How does a binder grip a surface that is both oily and positively charged? This site on a Streptococcus sensor histidine kinase mixes leucine, isoleucine and phenylalanine with arginine and lysine, across helices and a loop. Each binder side chain must suit its own part of that mixture. All structures and outcomes here are computed, and none has been tested by experiment.

The target sequence: TEIYYINPSLLIRAIQNILTNALEYADKQNPKIKIRVEQEGKELKIGIWNNGSEFPEEVLNNFGKLFYRMDKARSVKEQHYGIGLSFVCRVAKLHKGRVELRNRDEGAEVLITVKCIKS

The starting nanobody: QVQLVESGGGLVQPRGSLRLSCAASGFTFEDFLLSWYRQAPGKEREMVSTIDDILPEINYSDSVKGRFTISRDNAKNTVYLHMNSLKPEDTAVYYCNAEDSPKSPWGQGTQVTVSS

The two are predicted to dock like this:
């Protein structure tokens, strides 16, 4: 239970960034946020879903690239989703994992997967 | 309030050198992906260099590779751009930014002018 184990401060900050986005885009009158944590083998998956706004197609299409394509600055700040999620992606990459965005159940979900190494 | 203040620009002769600084207040640079951009008159802002603290990666645009060096000092909450072998084409207003912050403002920038 060590090698490539989770950096708690970075993971907590990544979760905070995801939650901040979820609160910003949740239904303003009846906000709902659901958090799920699953472990499958050597992977830990944390999903954060909000009702209300879905991810715009532009965000879905550009996610997974380092949001900092060297020639593009702040292209998605006006859409409220892109910048905080770059940090989440870098934390996932540090932990040999990934970040996925999904529109589902009339809402939006961010799923971060990190590898729990060992044992 | 979050503020970024660029400094260190000036008028310099070709092949000269300058060191730009960017200090942050209202948040700390630690763990952020930091960048320098520049904008020449009548042109779009373009990225010059980035430095990541989480992944040990540094990137440069092709136009400045080998001449510019980015560095950071988290204790001073500052990012630097060391510019060597300056050319008239490097004349621009230079800006820093913390790419991970959704509310990171642009500062006023610092003017670099390389005489022809």
């Amino acid at each position: 239970t060590e090698i490539y184990y989770i950096n708690p401060s970075l993971l907590i900050r990544a979760i905070q960034n995801i939650l901040t986005n979820a609160l910003e885009y949740a239904d303003k009158q009846n906000p709902k946020i659901k958090i799920r944590v699953e472990q499958e083998g050597k992977e830990l998956k944390i999903g954060i879903w909000n009702n209300g706004s879905e991810f715009p197609e532009e965000v879905l299409n550009n996610f997974g690239k380092l949001f900092y394509r060297m020639d593009k600055a702040r292209s998605v700040k006006e859409q409220h989703y892109g910048i905080g999620l770059s940090f989440v992606c870098r934390v996932a990459k540090l932990h040999k994992g990934r970040v996925e965005l999904r529109n589902r159940d009339e809402g939006a979900e961010v799923l971060i997967t990190v590898k729990c190494i060992k044992s | 309030q979050v503020q970024l203040v660029e400094s260190g620009g000036g008028l310099v002769q070709p092949r000269g050198s300058l060191r730009l600084s960017c200090a942050a207040s209202g948040f700390t640079f630690e763990d952020f992906l930091l960048s320098w951009y520049r904008q020449a008159p009548g042109k779009e802002r373009e990225m010059v260099s980035t430095i990541d603290d989480i992944l040990p990666e540094i990137n440069y645009s092709d136009s400045v590779k080998g001449r510019f060096t980015i560095s950071r000092d988290n204790a001073k909450n500052t990012v630097y751009l060391h510019m060597n072998s300056l050319k008239p084409e490097d004349t621009a207003v230079y800006y820093c930014n913390a790419e991970d912050s959704p509310k990171s403002p642009w500062g006023q920038g610092t003017q670099v002018t390389v005489s022809s």

Residues are numbered sequentially along each chain, not by an antibody scheme. Each mutant is made from, and compared with, the best design so far, called the incumbent.

## Mutant 1: I54Q

Would I54Q be a predicted step backward for this binder?

Result: Yes, a large one. The binder's Ile54, in CDR2, rests against the target's Leu10, Phe87 and Leu94. With glutamine, no reliable binding pose emerges. A polar amide probably gives up water here without finding hydrogen-bond partners in return.

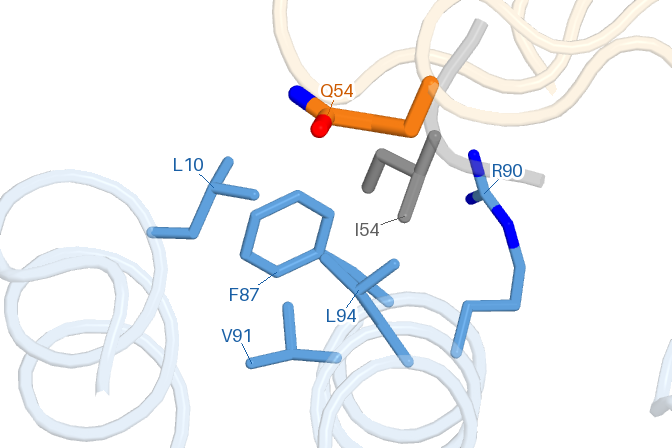
I54Q overlaid on the earlier pose near the target's Leu10, Phe87 and Leu94, with the old side chain gray, the new one orange and target residues blue. Dashes in these pictures mark polar contacts in a single prediction; the text follows the consensus of the predictions, so the two can differ.

## Mutant 2: D31N, P102R, K103I

Is a mutant with D31N, P102R and K103I predicted to be at least as good as the incumbent?

Result: Yes, it surpasses the incumbent, and all three edits carry forward. In CDR1, Asn31 keeps a backbone hydrogen bond to the target's Arg90 but loses the salt bridge to Arg13. In CDR3, Pro102 lies against the target's Ile83, whereas Arg102 only grazes it. So does Ile103, replacing a lysine with no steady contact.

The pose also shifts. The binder's Glu99 now meets the target's Ile83 and hydrogen-bonds to Ser86. The binder's Ser101 settles against the target's Phe87, while its Asp100 gives up packing there and a salt bridge to Arg90. This rearrangement may explain the gain, but no single edit can be credited.

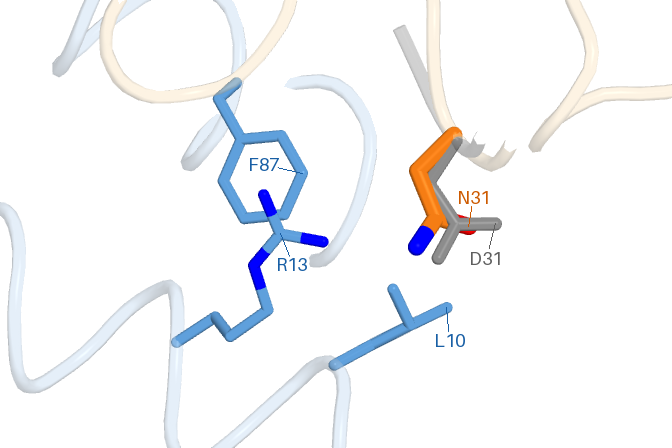
D31N beside the target's Leu10, Arg13 and Phe87.

## Mutant 3: L55E

Does L55E leave predicted binding unchanged?

Result: No, it drops sharply. The binder's Leu55, in CDR2, lies against the target's Arg90, Lys93 and Leu94, and the glutamate mutant cannot be placed with confidence. An acid looks attractive beside basic residues, but arginine and lysine also have hydrocarbon stems, which leucine may be covering.

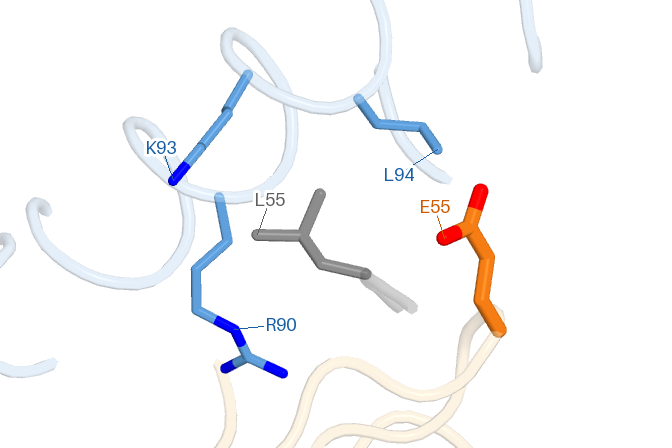
L55E overlaid on the earlier pose, with the target's Arg90, Lys93 and Leu94.

## Mutant 4: N31R

What is your best estimate: does N31R strengthen, weaken or preserve binding?

Result: It weakens binding, by this estimate. The binder's Arg31 keeps the backbone hydrogen bond to the target's Arg90, adds a hydrogen bond to Ser9 and leans on Leu10. It also brings a positive charge close to the target's Arg13, and that repulsion plausibly outweighs the added contacts.

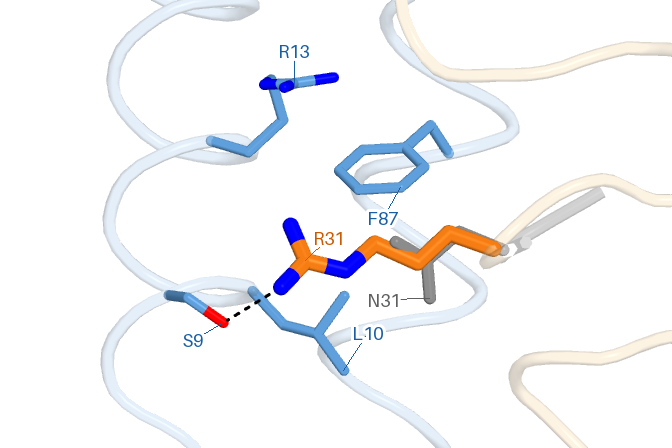
N31R with the target's Ser9, Leu10, Arg13 and Phe87.

## Mutant 5: D52Q, L55Q, E99Y

Would D52Q, L55Q and E99Y together set the binder back in the prediction?

Result: Yes, severely, and no dependable pose remains. In the incumbent, CDR2's Asp52 pairs with the target's Arg90, and Leu55 covers Arg90, Lys93 and Leu94. CDR3's Glu99 forms a salt bridge with the target's Arg74 and also contacts Ile83 and Ser86. The edits remove both acids and make position 55 polar, so the blame cannot be divided.

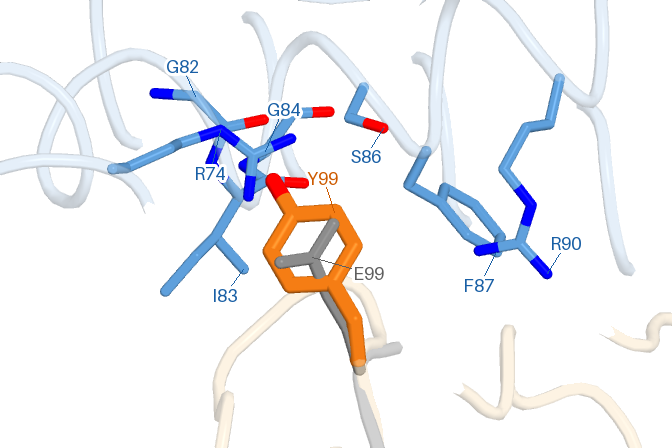
E99Y overlaid on the earlier pose, among target residues including Arg74, Ile83 and Ser86.

## Mutant 6: S101T

The goal is to match or beat the incumbent. Is S101T expected to clear that bar?

Result: No, it falls far short. The binder's Ser101 sits against the target's Phe87, and threonine keeps that contact while also reaching Asn17. These contacts do not explain the loss. Threonine branches right next to the backbone, which may strain this part of CDR3.

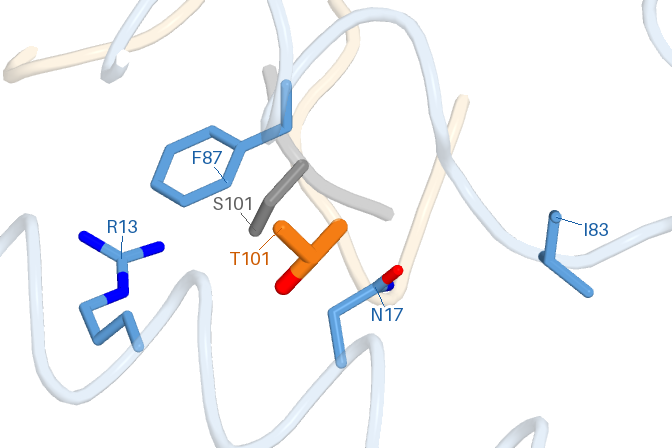
S101T with the target's Arg13, Asn17, Ile83 and Phe87.

## Mutant 7: D100N

Does modelled binding stay the same with D100N?

Result: No, it goes down. The binder's Asp100 only brushes the target's Ile83 and Phe87, and asparagine brushes Arg13 and Ile83. Such faint contacts explain little. Since the edit keeps the shape but removes the charge, longer-range attraction to the target's arginines may be what is lost.

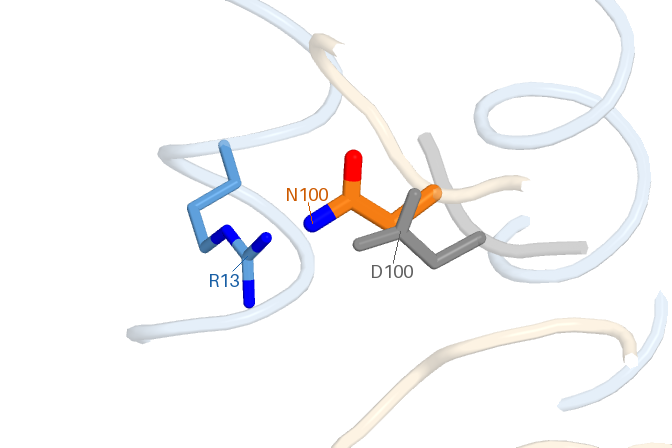
D100N and the target's Arg13.

## Mutant 8: I103T

Would you estimate that I103T strengthens, weakens or preserves binding?

Result: It roughly preserves predicted binding, and the incumbent keeps Ile103. Either side chain makes only glancing contact with the target's Ile83. A position so near the edge of the interface probably has little need to be hydrophobic.

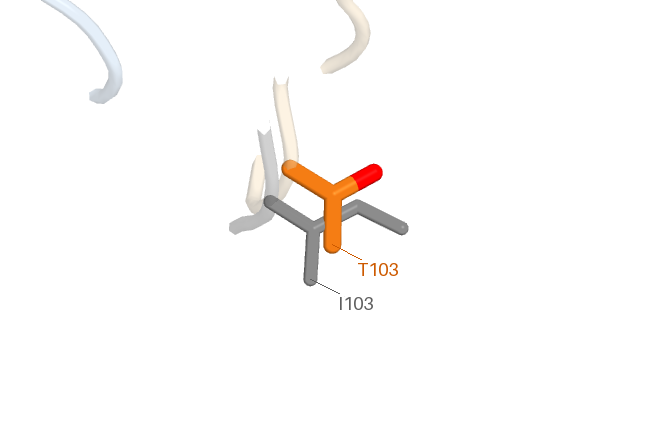
I103T, with no target residue close enough to draw.

## Mutant 9: N31D

Would the reversal N31D be a step backward in predicted binding?

Result: No, it is more like standing still, and Asn31 stays. The binder's Asp31 restores the salt bridge to the target's Arg13 and keeps the backbone hydrogen bond to Arg90. The bridge seems to add little, perhaps because water competes for both charges. This also suggests that mutant 2 owes its gain to the CDR3 edits.

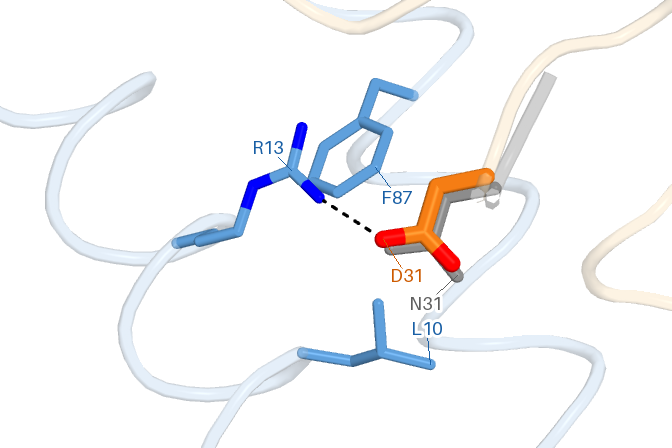
N31D near the target's Leu10, Arg13 and Phe87.

## Mutant 10: E57D

Is E57D predicted to do at least as well as the incumbent?

Result: Yes, it about matches it, though Glu57 is retained. Both acids at this CDR2 position form a salt bridge with the target's Lys93. A flexible lysine can presumably adjust to a partner that is one carbon shorter.

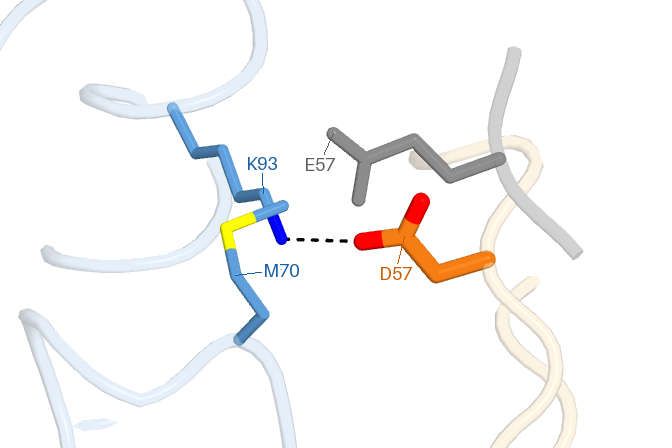
E57D with the target's Met70 and Lys93.

## Mutant 11: P56D

Does P56D leave computed binding where it is?

Result: No, it goes up, and Asp56 joins the incumbent. Neither proline nor aspartate at this CDR2 position touches the target steadily, so contacts offer no explanation. Replacing proline may let the loop relax, or the added negative charge may suit the basic surface.

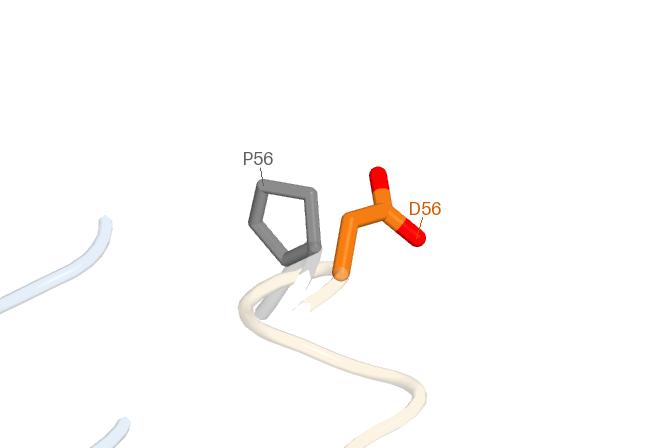
P56D, with no target residue near enough to be shown.

## Mutant 12: L55I, I103M, S104V

By your best estimate, do L55I, I103M and S104V together strengthen, weaken or preserve binding?

Result: They weaken it greatly, by this estimate. The binder's Ile55 still meets the target's Lys93 and Leu94 but loses leucine's contact with Arg90. In CDR3, Met103 loses even a light touch on the target's Ile83, Val104 rests on Ile83 as serine does, and Glu99 no longer lies against it. A poorer fit at position 55 is one candidate cause, but the CDR3 edits could equally be responsible.

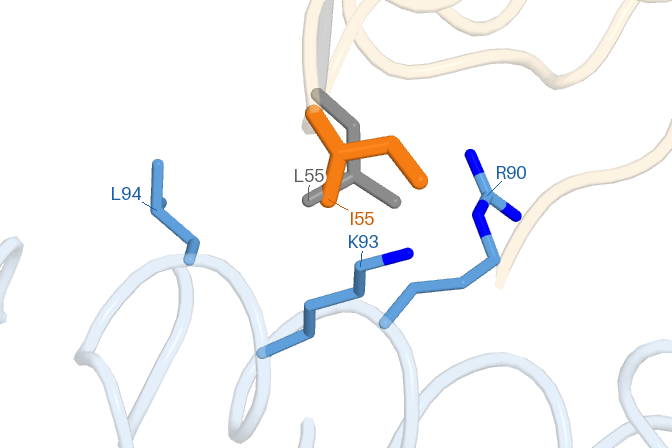
L55I beside the target's Arg90, Lys93 and Leu94.

## Mutant 13: L55N

Would L55N move the binder backward in the prediction?

Result: Yes, predicted binding worsens. The binder's Asn55 touches the target's Leu94 but no longer covers Arg90 or Lys93. The binder's Leu33 and Asp52 gain contact with Arg90, evidently without making up the difference. The small polar side chain probably supplies too little hydrocarbon surface.

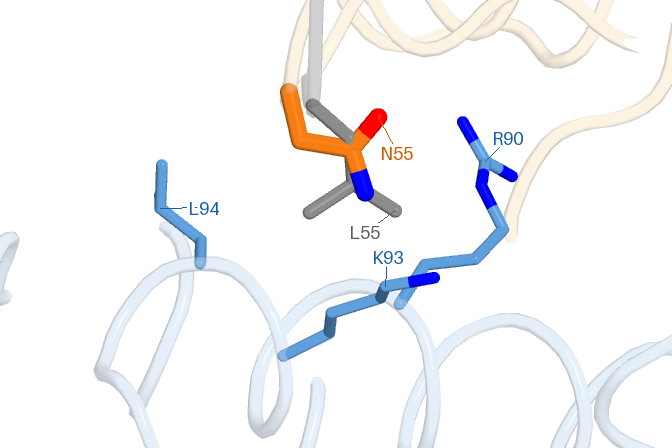
L55N with the target's Arg90, Lys93 and Leu94.

## Mutant 14: L55R

A replacement must be at least as good as the incumbent. Is L55R predicted to qualify?

Result: No, it misses by a wide margin and yields no trustworthy pose. Arginine puts a positive charge where the binder's Leu55 meets the target's Arg90, Lys93 and Leu94. Repulsion may contribute, but glutamate also does badly here, so the shared cause is more likely the loss of leucine's nonpolar fit.

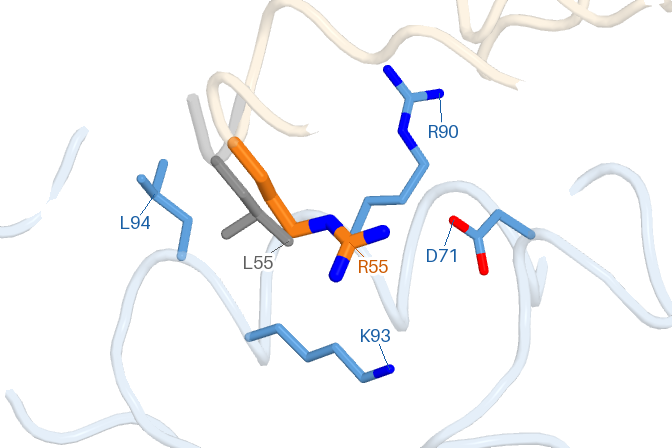
L55R overlaid on the earlier pose, with the target's Asp71, Arg90, Lys93 and Leu94.

## Mutant 15: S101D

Is predicted binding unchanged by S101D?

Result: No, it rises, and Asp101 is carried forward. In the incumbent, Ser101 hydrogen-bonds to the target's Arg13 and rests on Phe87. Aspartate keeps the Phe87 contact, lies against Arg13 and Asn17, and forms a salt bridge with the former and a hydrogen bond with the latter.

These gains appear to outweigh two costs: the binder's Arg102 now sits near the like-charged Arg13, and its Ser104 leaves the target's Ile83. Since aspartate is also larger than serine, threonine's trouble here is probably its shape rather than its size.

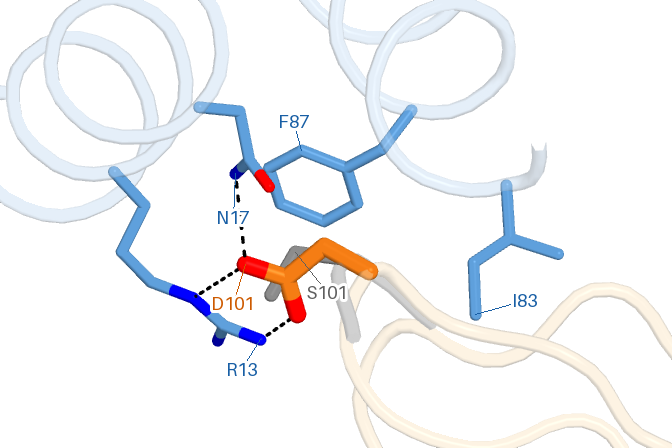
S101D among the target's Arg13, Asn17, Ile83 and Phe87.

## Mutant 16: L33Q, I54Y, E57Y

What would you estimate for L33Q, I54Y and E57Y together: stronger, weaker or preserved binding?

Result: Much weaker, by this estimate, with no convincing pose. In the incumbent, CDR1's Leu33 only skims the target's Arg90, Ile54 nestles against Leu10, Phe87, Arg90 and Leu94, and Glu57 pairs with Lys93. Tyrosine may be too bulky at position 54, and it cannot form the salt bridge at 57, but these effects cannot be separated.

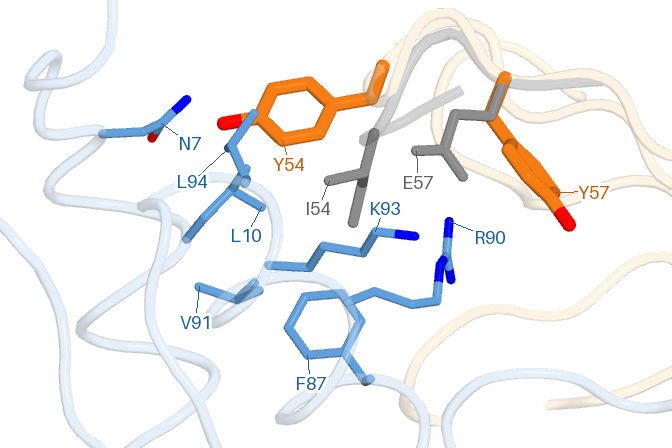
I54Y and E57Y overlaid on the earlier pose, with target residues including Leu10, Phe87, Arg90, Lys93 and Leu94.

## What this target wants

The best design overall is mutant 15, which carries D31N, P56D, S101D, P102R and K103I. It is predicted to bind far better than the starting nanobody, with a confidently modelled interface.

Its sequence: QVQLVESGGGLVQPRGSLRLSCAASGFTFENFLLSWYRQAPGKEREMVSTIDDILDEINYSDSVKGRFTISRDNAKNTVYLHMNSLKPEDTAVYYCNAEDDRISPWGQGTQVTVSS

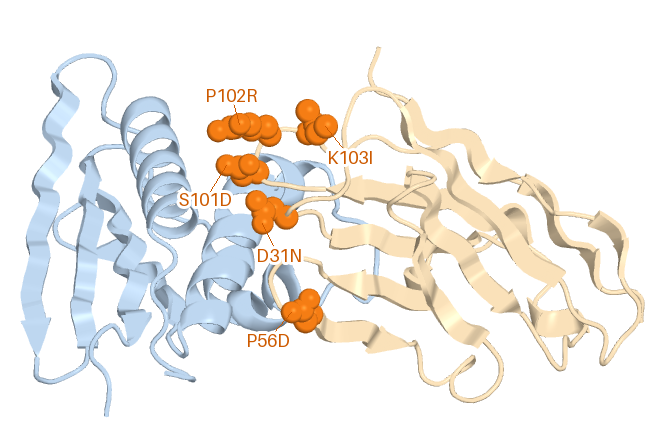
The final complex, with the target pale blue, the binder pale orange and the side chains that differ from the start as orange spheres.

The predictions favor a nonpolar anchor in CDR2: Ile54 against the target's Leu10, Phe87 and Leu94, and Leu55 across Arg90, Lys93 and Leu94. Every mutant that alters either position fares worse.

Around that anchor they favor acids. The binder's Asp52 pairs with the target's Arg90, Glu57 (or aspartate) with Lys93, Glu99 with Arg74, and Asp100 and Asp101 with Arg13. The evidence is most direct at positions 100 and 101, since 52 and 99 change only alongside other edits. Aspartate also helps at position 56 without steady contact.

The binder's Asn31 and Phe32 hydrogen-bond through the backbone to the target's Arg90, while the framework's Tyr37, Glu44, Met47 and Trp106 meet the target loop from Asp71 to Ala73. Position 31 accepts asparagine or aspartate, and 103 accepts isoleucine or threonine.

The predictions argue against polar or charged side chains at 54 and 55, arginine at 31, threonine at 101 and asparagine in place of the acid at 100.